User: The target is a polyketide cyclase/dehydrase from Cyanophyceae.

Target sequence: MNAAEQVTDFQLASKIAAVVNLFRSKFPDAKADMKPWANDPDTREWMDPDSIDIGFHLPGWSPRFQSRSILVQIRFYRDPLEASHRAIGIDVAGFTHQGEQWRFSTVGNWEFEGRAQPKEAIADQLREFCRQSFDLFNAETPA

Starting minibinder: MSFFEQLKESFRKAIAAQDVTAVQNLITVLALQGLSREETEEYLQDVFAGIDEYADPSSVERFLREHARRLSGPDIREIFLYAFDEYLARR

The predicted pose of the binder on its target:
């Protein structure tokens, strides 16, 4: 589901903000997009309500990223005992106007799959982004 | 406490703690709400209206002047700095 549609809870909004800012600290030329998905009946049918979806648009097609746009999908679990949201999986996918070029998932083998792959330096930064995002998302909210 | 009351208190605490990363994150939280420019400006003016209960005005001024350019989100940053300038003018 689009991140913009899930920011009704302050703790969740704060975690989303921290993840967005982490991505931009590693990739300063990226522009965040809180509504990567169109709000139409066909698109809404397949959106996961327990996934936070954030777009990042590069200035143009990037040979280093092998994409023009990046989609970050953070799957979370609502912990009723802690009144908190915990990240349980992160997908990162690269897109062009021809569609998805590659995908990386932390639920799988932490490998890139698809018809392309980011250059190794970018791939390493994306792996580190995912590791750090788990820490940010799963950290206790400061009192 | 409501979402916007929690956000306002968090802004004041983050500024008082001189926590640039926290202020940056809270600016992004505010941007996520999709408020108009006028609504965002009014909200930030209210944030600053109560800041003196959390920190000395001179410390707030020094912190924000030192770090203002590091805050991202250009539309909200401009509005944030405008609200800050109004706060200084009222001191």
């Amino acid at each position: 589901m689009n991140a913009a549609e899930q920011v009704t809870d302050f703790q969740l909004a704060s975690k989303i903000a921290a993840v967005v800012n982490l991505f931009r600290s590693k990739f300063p030329d990226a522009k965040a997009d809180m509504k990567p998905w169109a709000n139409d009946p066909d698109t809404r049918e397949w959106m996961d309500p327990d996934s936070i979806d954030i777009g990042f648009h590069l200035p143009g097609w990037s040979p280093r990223f092998q994409s023009r746009s990046i989609l970050v999908q953070i799957r979370f679990y609502r912990d009723p005992l802690e009144a908190s949201h915990r990240a349980i999986g992160i997908d990162v996918a690269g897109f062009t106007h021809q569609g998805e070029q590659w995908r990386f998932s932390t639920v799988g083998n932490w490998e890139f799959e698809g018809r392309a792959q980011p250059k190794e330096a970018i791939a390493d930064q994306l792996r580190e982004f995912c590791r750090q995002s788990f820490d940010l998302f799963n950290a206790e909210t400061p009192a | 406490m409501s979402f916007f009351e929690q956000l306002k208190e968090s802004f004041r605490k983050a500024i008082a703690a001189q926590d640039v990363t926290a202020v940056q994150n809270l600016i992004t939280v505010l941007a996520l709400q999709g408020l108009s420019r006028e609504e965002t400006e009014e909200y930030l003016q209210d944030v600053f209206a109560g800041i003196d209960e959390y920190a000395d005005p001179s410390s707030v001024e020094r912190f924000l002047r030192e770090h203002a350019r590091r805050l991202s989100g250009p539309d909200i940053r401009e509005i944030f700095l405008y609200a800050f300038d109004e706060y200084l003018a009222r001191r």

Reply: All structures and binding effects here are computed predictions, not experimental measurements.

User: The first mutant changes the binder's L to K at position 7, N to H at 25 and S to Q at 72. L7 touches target F10, N25 meets target A18 and hydrogen-bonds to N21, and S72 has no lasting contact. How does it fare?

Reply: The calculation strongly disfavors it, finding no reliable binding mode. A charge beside the target's F10 ring may be costly, though no change is tested alone.

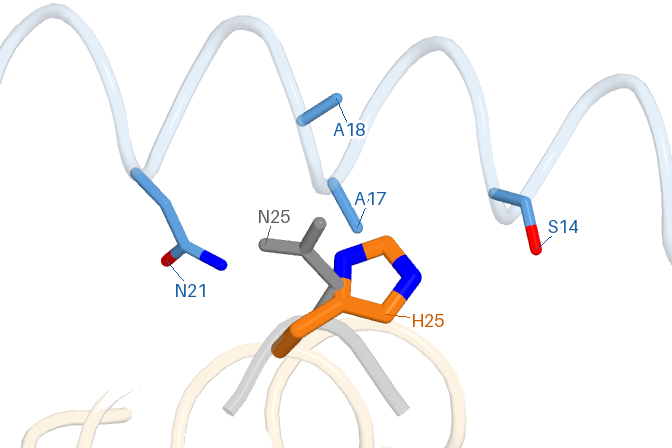
N to H at position 25 near target A18 and N21, with the old side chain gray, the new orange and target residues blue. In every panel, a dashed line is a polar contact in that particular model; only those that persist from model to model count as bonds in the text.

User: What about F to Y at position 3, Q to E at 6 and L to I at 26? All three touch target F10, and F3 also reaches T8, D9 and A13.

Reply: It underperforms badly in silico, with no dependable pose. The added hydroxyl and charge may suit this hydrophobic patch poorly.

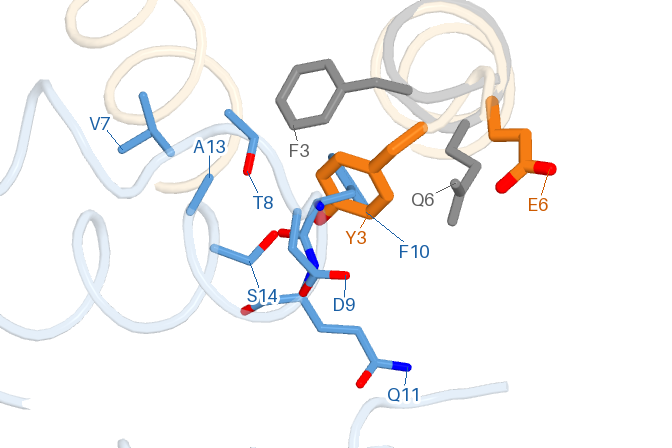
F to Y at position 3 and Q to E at 6, overlaid on the parent pose near target D9 and F10.

User: And L to W at position 7, T to W at 28 and S to Q at 72? L7 touches target F10, T28 meets A17 and hydrogen-bonds to N21, and S72 is unengaged.

Reply: The calculation rates it about level with the parent sequence, which stays. W7 keeps target F10, while W28 retains both partners and adds target V20, A32 and M34. Q72 hydrogen-bonds to target R24, and binder L32 reaches target A3. There is evidently room for large rings, but the contacts don't explain why nothing is gained.

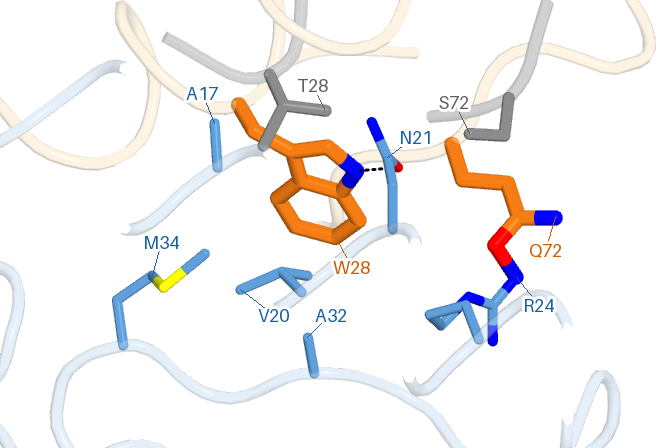
T to W at position 28 and S to Q at 72, near target V20, N21 and R24.

User: Suppose we change F to R at position 3 and Q to I at 6, both neighbors of target F10?

Reply: This pair is heavily disfavored by the calculation, and its placement is uncertain. Arginine probably replaces the ring's nonpolar packing poorly, although I6 could share the blame.

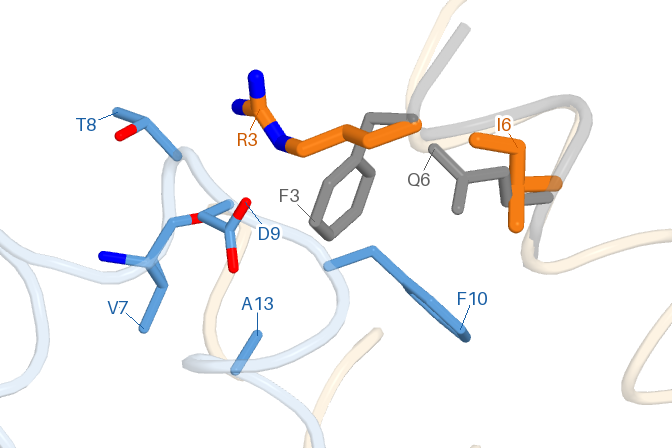
F to R at position 3 and Q to I at 6, overlaid on the parent pose near target F10 and A13.

User: How about T to S at position 28 and V to G at 29? T28 contacts target A17 and N21, and V29 rests on F10, A13 and S14.

Reply: In silico it underperforms severely, without a credible complex. Both changes remove packing surface, and glycine may also loosen the binder's second helix.

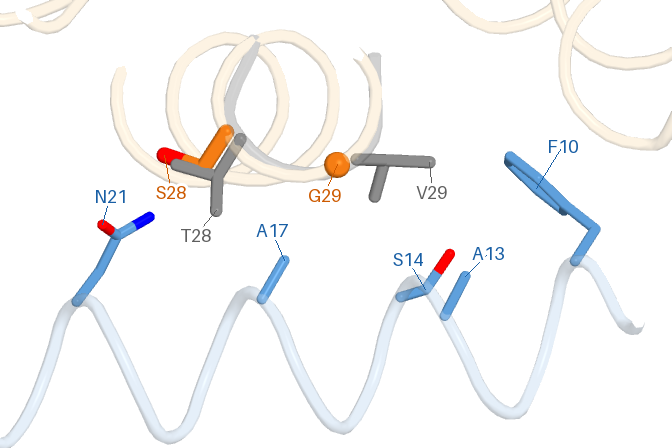
T to S at position 28 and V to G at 29, overlaid on the parent pose near target A13 and A17.

User: Take Q to K at position 6, S to T at 10 and Q to M at 24. Q6 and S10 border target F10, while Q24 grazes N21.

Reply: The calculation disfavors it sharply and cannot place it reliably. Branched threonine might crowd the target's ring, but the cause is unresolved.

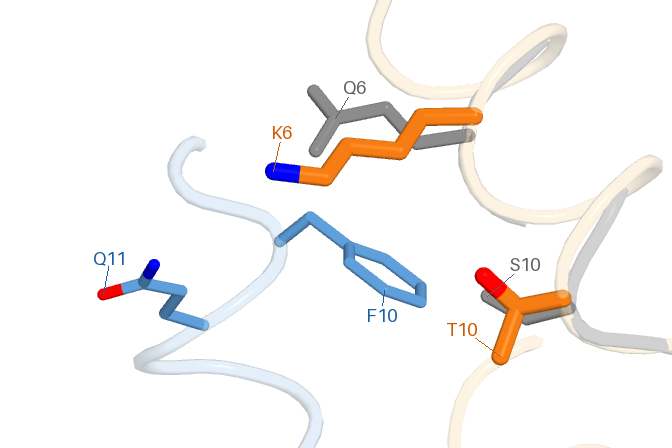
Q to K at position 6 and S to T at 10, overlaid on the parent pose near target F10.

User: What happens with L to H at position 7 and N to T at 25? L7 lies against target F10, and N25 against A18 and N21.

Reply: It underperforms by a wide margin in silico, with no trustworthy pose. Position 7 accepts tryptophan, so histidine's polarity is a likelier problem than its size. Threonine may also miss the hydrogen bond to target N21.

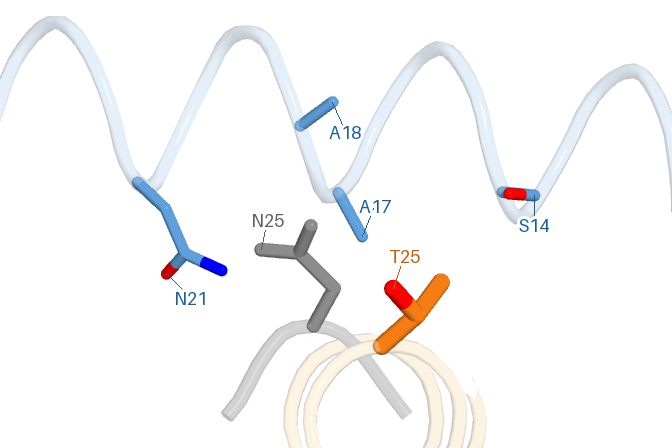
N to T at position 25, near target A18 and N21.

User: And F to L at position 3 with T to H at 28? F3 covers target T8, D9, F10 and A13, and T28 contacts A17 and N21.

Reply: The mutant is strongly disfavored by the calculation, leaving its contacts unknown. Leucine may cover too little of the patch, and bulk alone is unlikely to be the trouble at 28, where tryptophan fits.

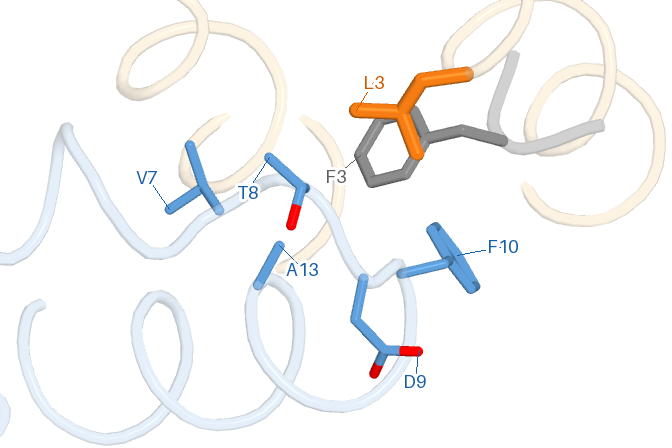
F to L at position 3, overlaid on the parent pose near target F10 and A13.

User: Consider N to Q at position 25 and T to G at 28, where both original residues hydrogen-bond to target N21.

Reply: It underperforms greatly in silico, and no convincing pose emerges. Lengthening one side chain and removing the other could disrupt both bonds.

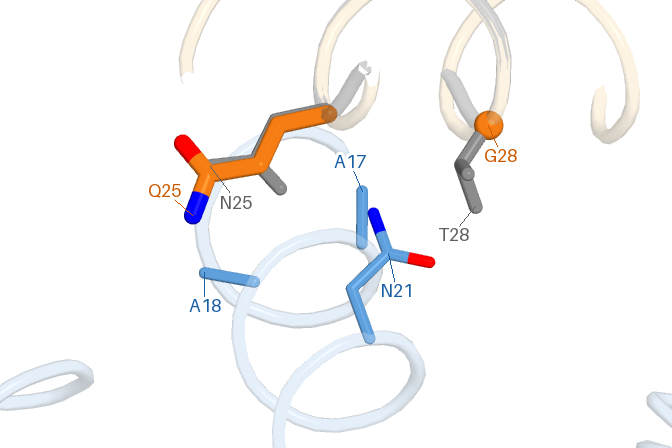
N to Q at position 25 and T to G at 28, overlaid on the parent pose near target N21.

User: What of F to Y at position 3 with S to H at 10? Both original residues touch target F10.

Reply: The calculation weighs heavily against it and settles on no pose. Both mutants with Y3 fare poorly, casting suspicion on its hydroxyl, though histidine may also be too bulky.

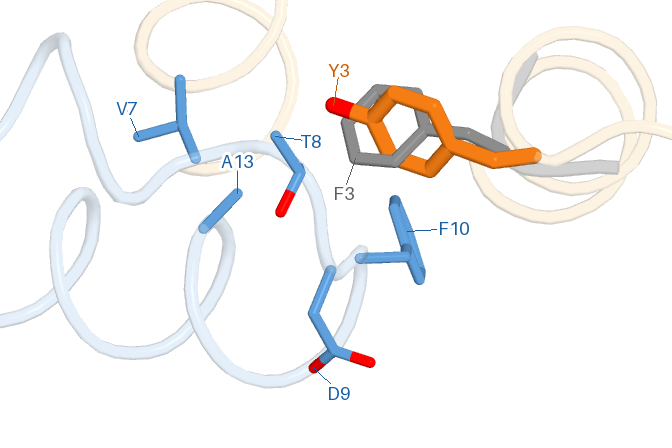
F to Y at position 3, overlaid on the parent pose near target D9 and F10.

User: Now take S to M at position 10, Q to H at 24 and G to Y at 73. S10 touches target F10, while Q24 and G73 only brush N21 and R24, respectively.

Reply: It is markedly disfavored by the calculation, with no dependable arrangement. All three side chains grow, so crowding is plausible.

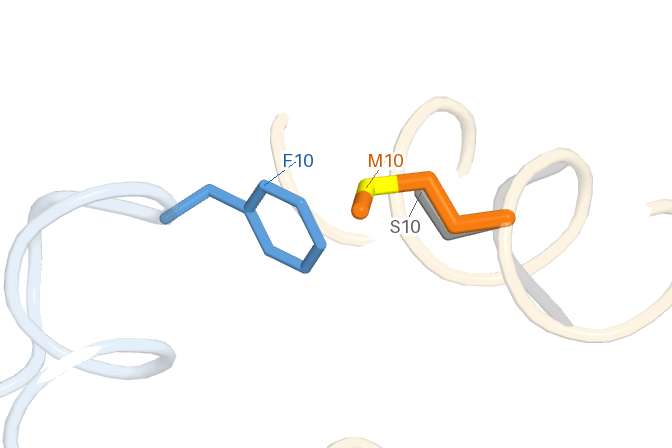
S to M at position 10, overlaid on the parent pose near target F10.

User: How about L to W at position 32, G to D at 73 and E to D at 78? L32 sits against target V7, I16 and M34, G73 skims R24, and E78 has no regular partner.

Reply: This mutant outperforms in silico and becomes the parent sequence. W32 keeps leucine's partners and adds target A17 and V20, while binder N25 also reaches A17. Neither aspartate holds a contact, so fuller packing of the hydrophobic patch by tryptophan is the likely, though unisolated, cause.

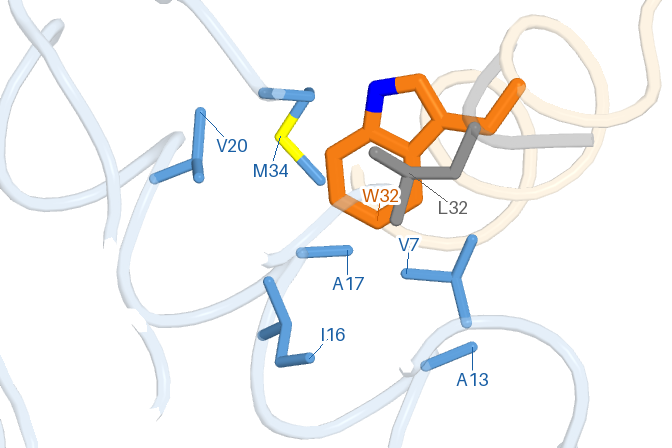
L to W at position 32, near target V7, I16, V20 and M34.

User: On that background, what about Q to D at position 6 and S to I at 10, both beside target F10?

Reply: The calculation strongly disfavors the pair, whose pose is uncertain. A charge and a bulkier branched residue may both sit badly against the target's ring.

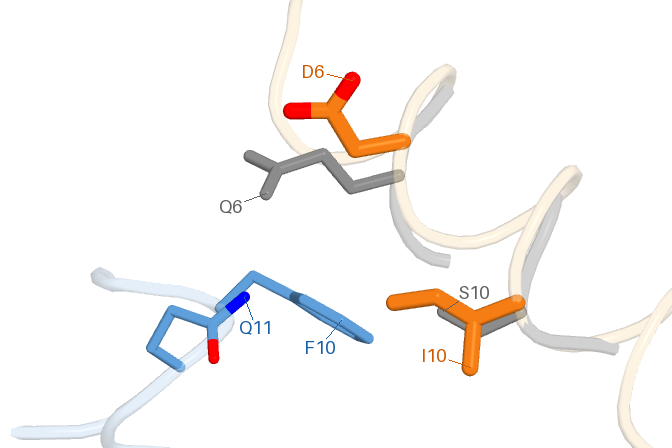
Q to D at position 6 and S to I at 10, overlaid on the parent pose near target F10.

User: And V to T at position 29 with W to I at 32? V29 touches target F10 and A13, and W32 spans V7, I16, A17, V20 and M34.

Reply: It underperforms in silico. T29 loses target F10, and I32 loses V20. Binder S10 also leaves target F10, and binder N25 leaves A17 and A18. Binder T28 gains packing with target V20 and N21, and binder Q33 hydrogen-bonds to the target's V7 backbone, but these apparently cannot offset the lost hydrophobic cover.

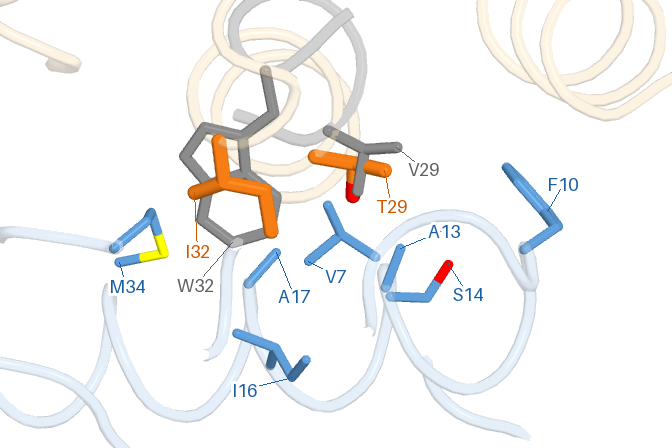
V to T at position 29 and W to I at 32, near target F10, I16 and M34.

User: What about N to D at position 25 and Q to K at 33? N25 meets target A17 and A18 and hydrogen-bonds to N21, while Q33 grazes V7.

Reply: It performs much like the parent sequence in silico and is not kept. D25 preserves those contacts, probably because it matches asparagine's shape and still accepts a hydrogen bond. K33 remains peripheral.

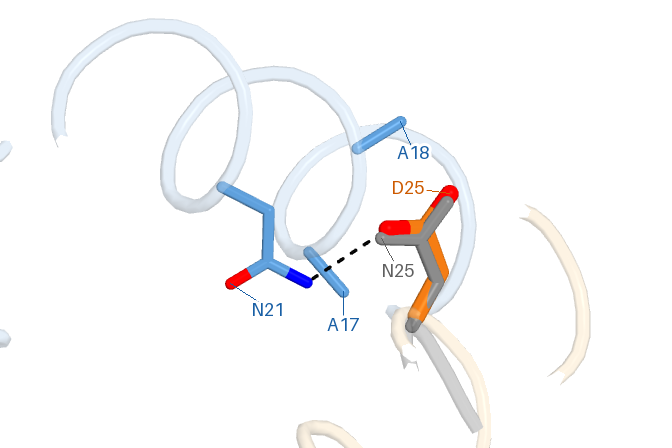
N to D at position 25, near target A17, A18 and N21.

User: Suppose we change S to A at position 10 and I to L at 27? S10 touches target F10, and I27 has no lasting partner.

Reply: The calculation favors this mutant, making it the parent sequence. A10 still meets target F10, L27 stays unengaged, and binder K13 gains a hydrogen bond to the target's A143 backbone. A small nonpolar residue may suit the ring, and both changes could steady their helices.

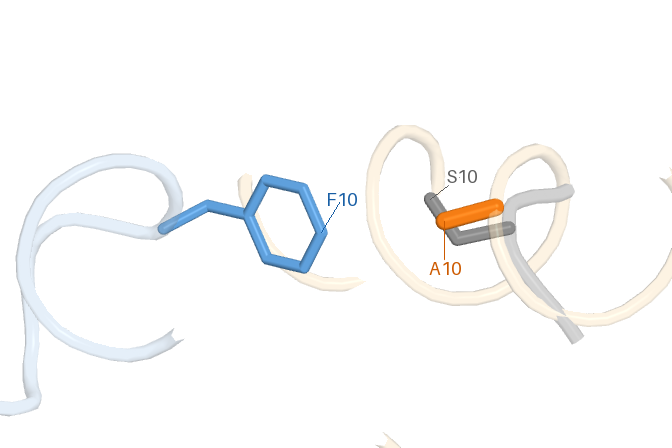
S to A at position 10, beside target F10.

User: And L to R at position 26 with G to K at 34? L26 touches target F10, while G34 makes no sustained contact.

Reply: It outperforms in silico, so both changes are kept. R26 leaves target F10 and hydrogen-bonds to the backbone of target A143, a bond that binder K13 loses. K34 has no steady partner. Arginine may suit the target's acidic chain end, but this exchange of bonds doesn't fully explain the gain.

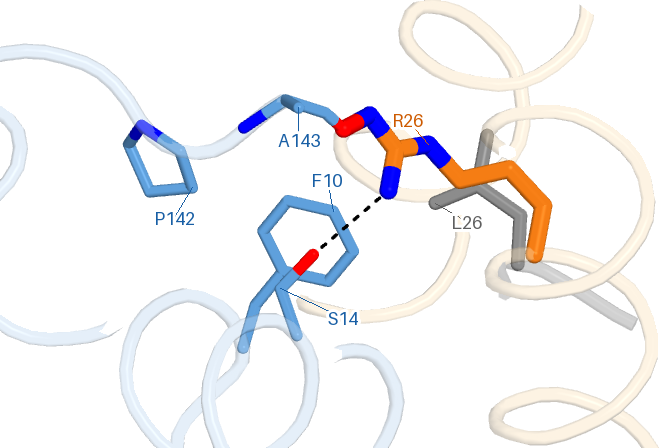
L to R at position 26, near target F10, P142 and A143.

User: Which design is best overall, and what does this target want?

Reply: That last mutant is best, far outperforming the start in silico with a confidently predicted interface.

Final sequence: MSFFEQLKEAFRKAIAAQDVTAVQNRLTVLAWQKLSREETEEYLQDVFAGIDEYADPSSVERFLREHARRLSDPDIRDIFLYAFDEYLARR

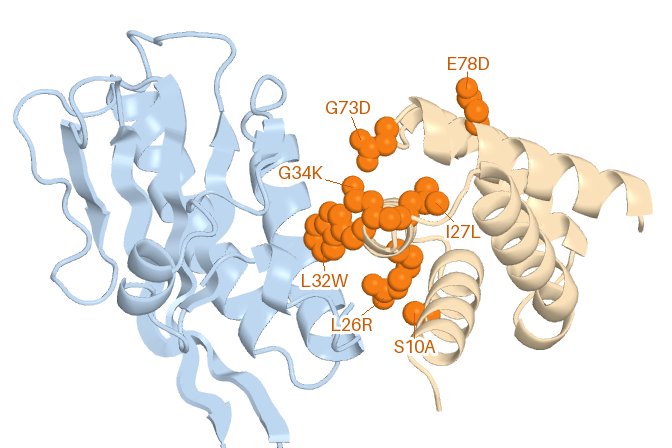
The final complex, with the target pale blue, the binder pale orange and side chains that differ from the start as orange spheres.

The predictions favor a binder that surrounds target F10 with F3, Q6, a hydrophobic residue at 7 and a small one at 10, preferably alanine. On its second helix, they favor V29 against target A13 and a large aromatic, W32, over target V7, I16, A17, V20 and M34. Target N21 takes hydrogen bonds from the binder's N or D at 25 and T or W at 28, while binder R26 reaches the target's terminal backbone.

Since changes come in groups, individual effects remain inferences. The predictions argue against replacing binder F3, putting charges at 6 or 7, enlarging position 10, shrinking 28, or weakening the hydrophobic packing at 29 and 32.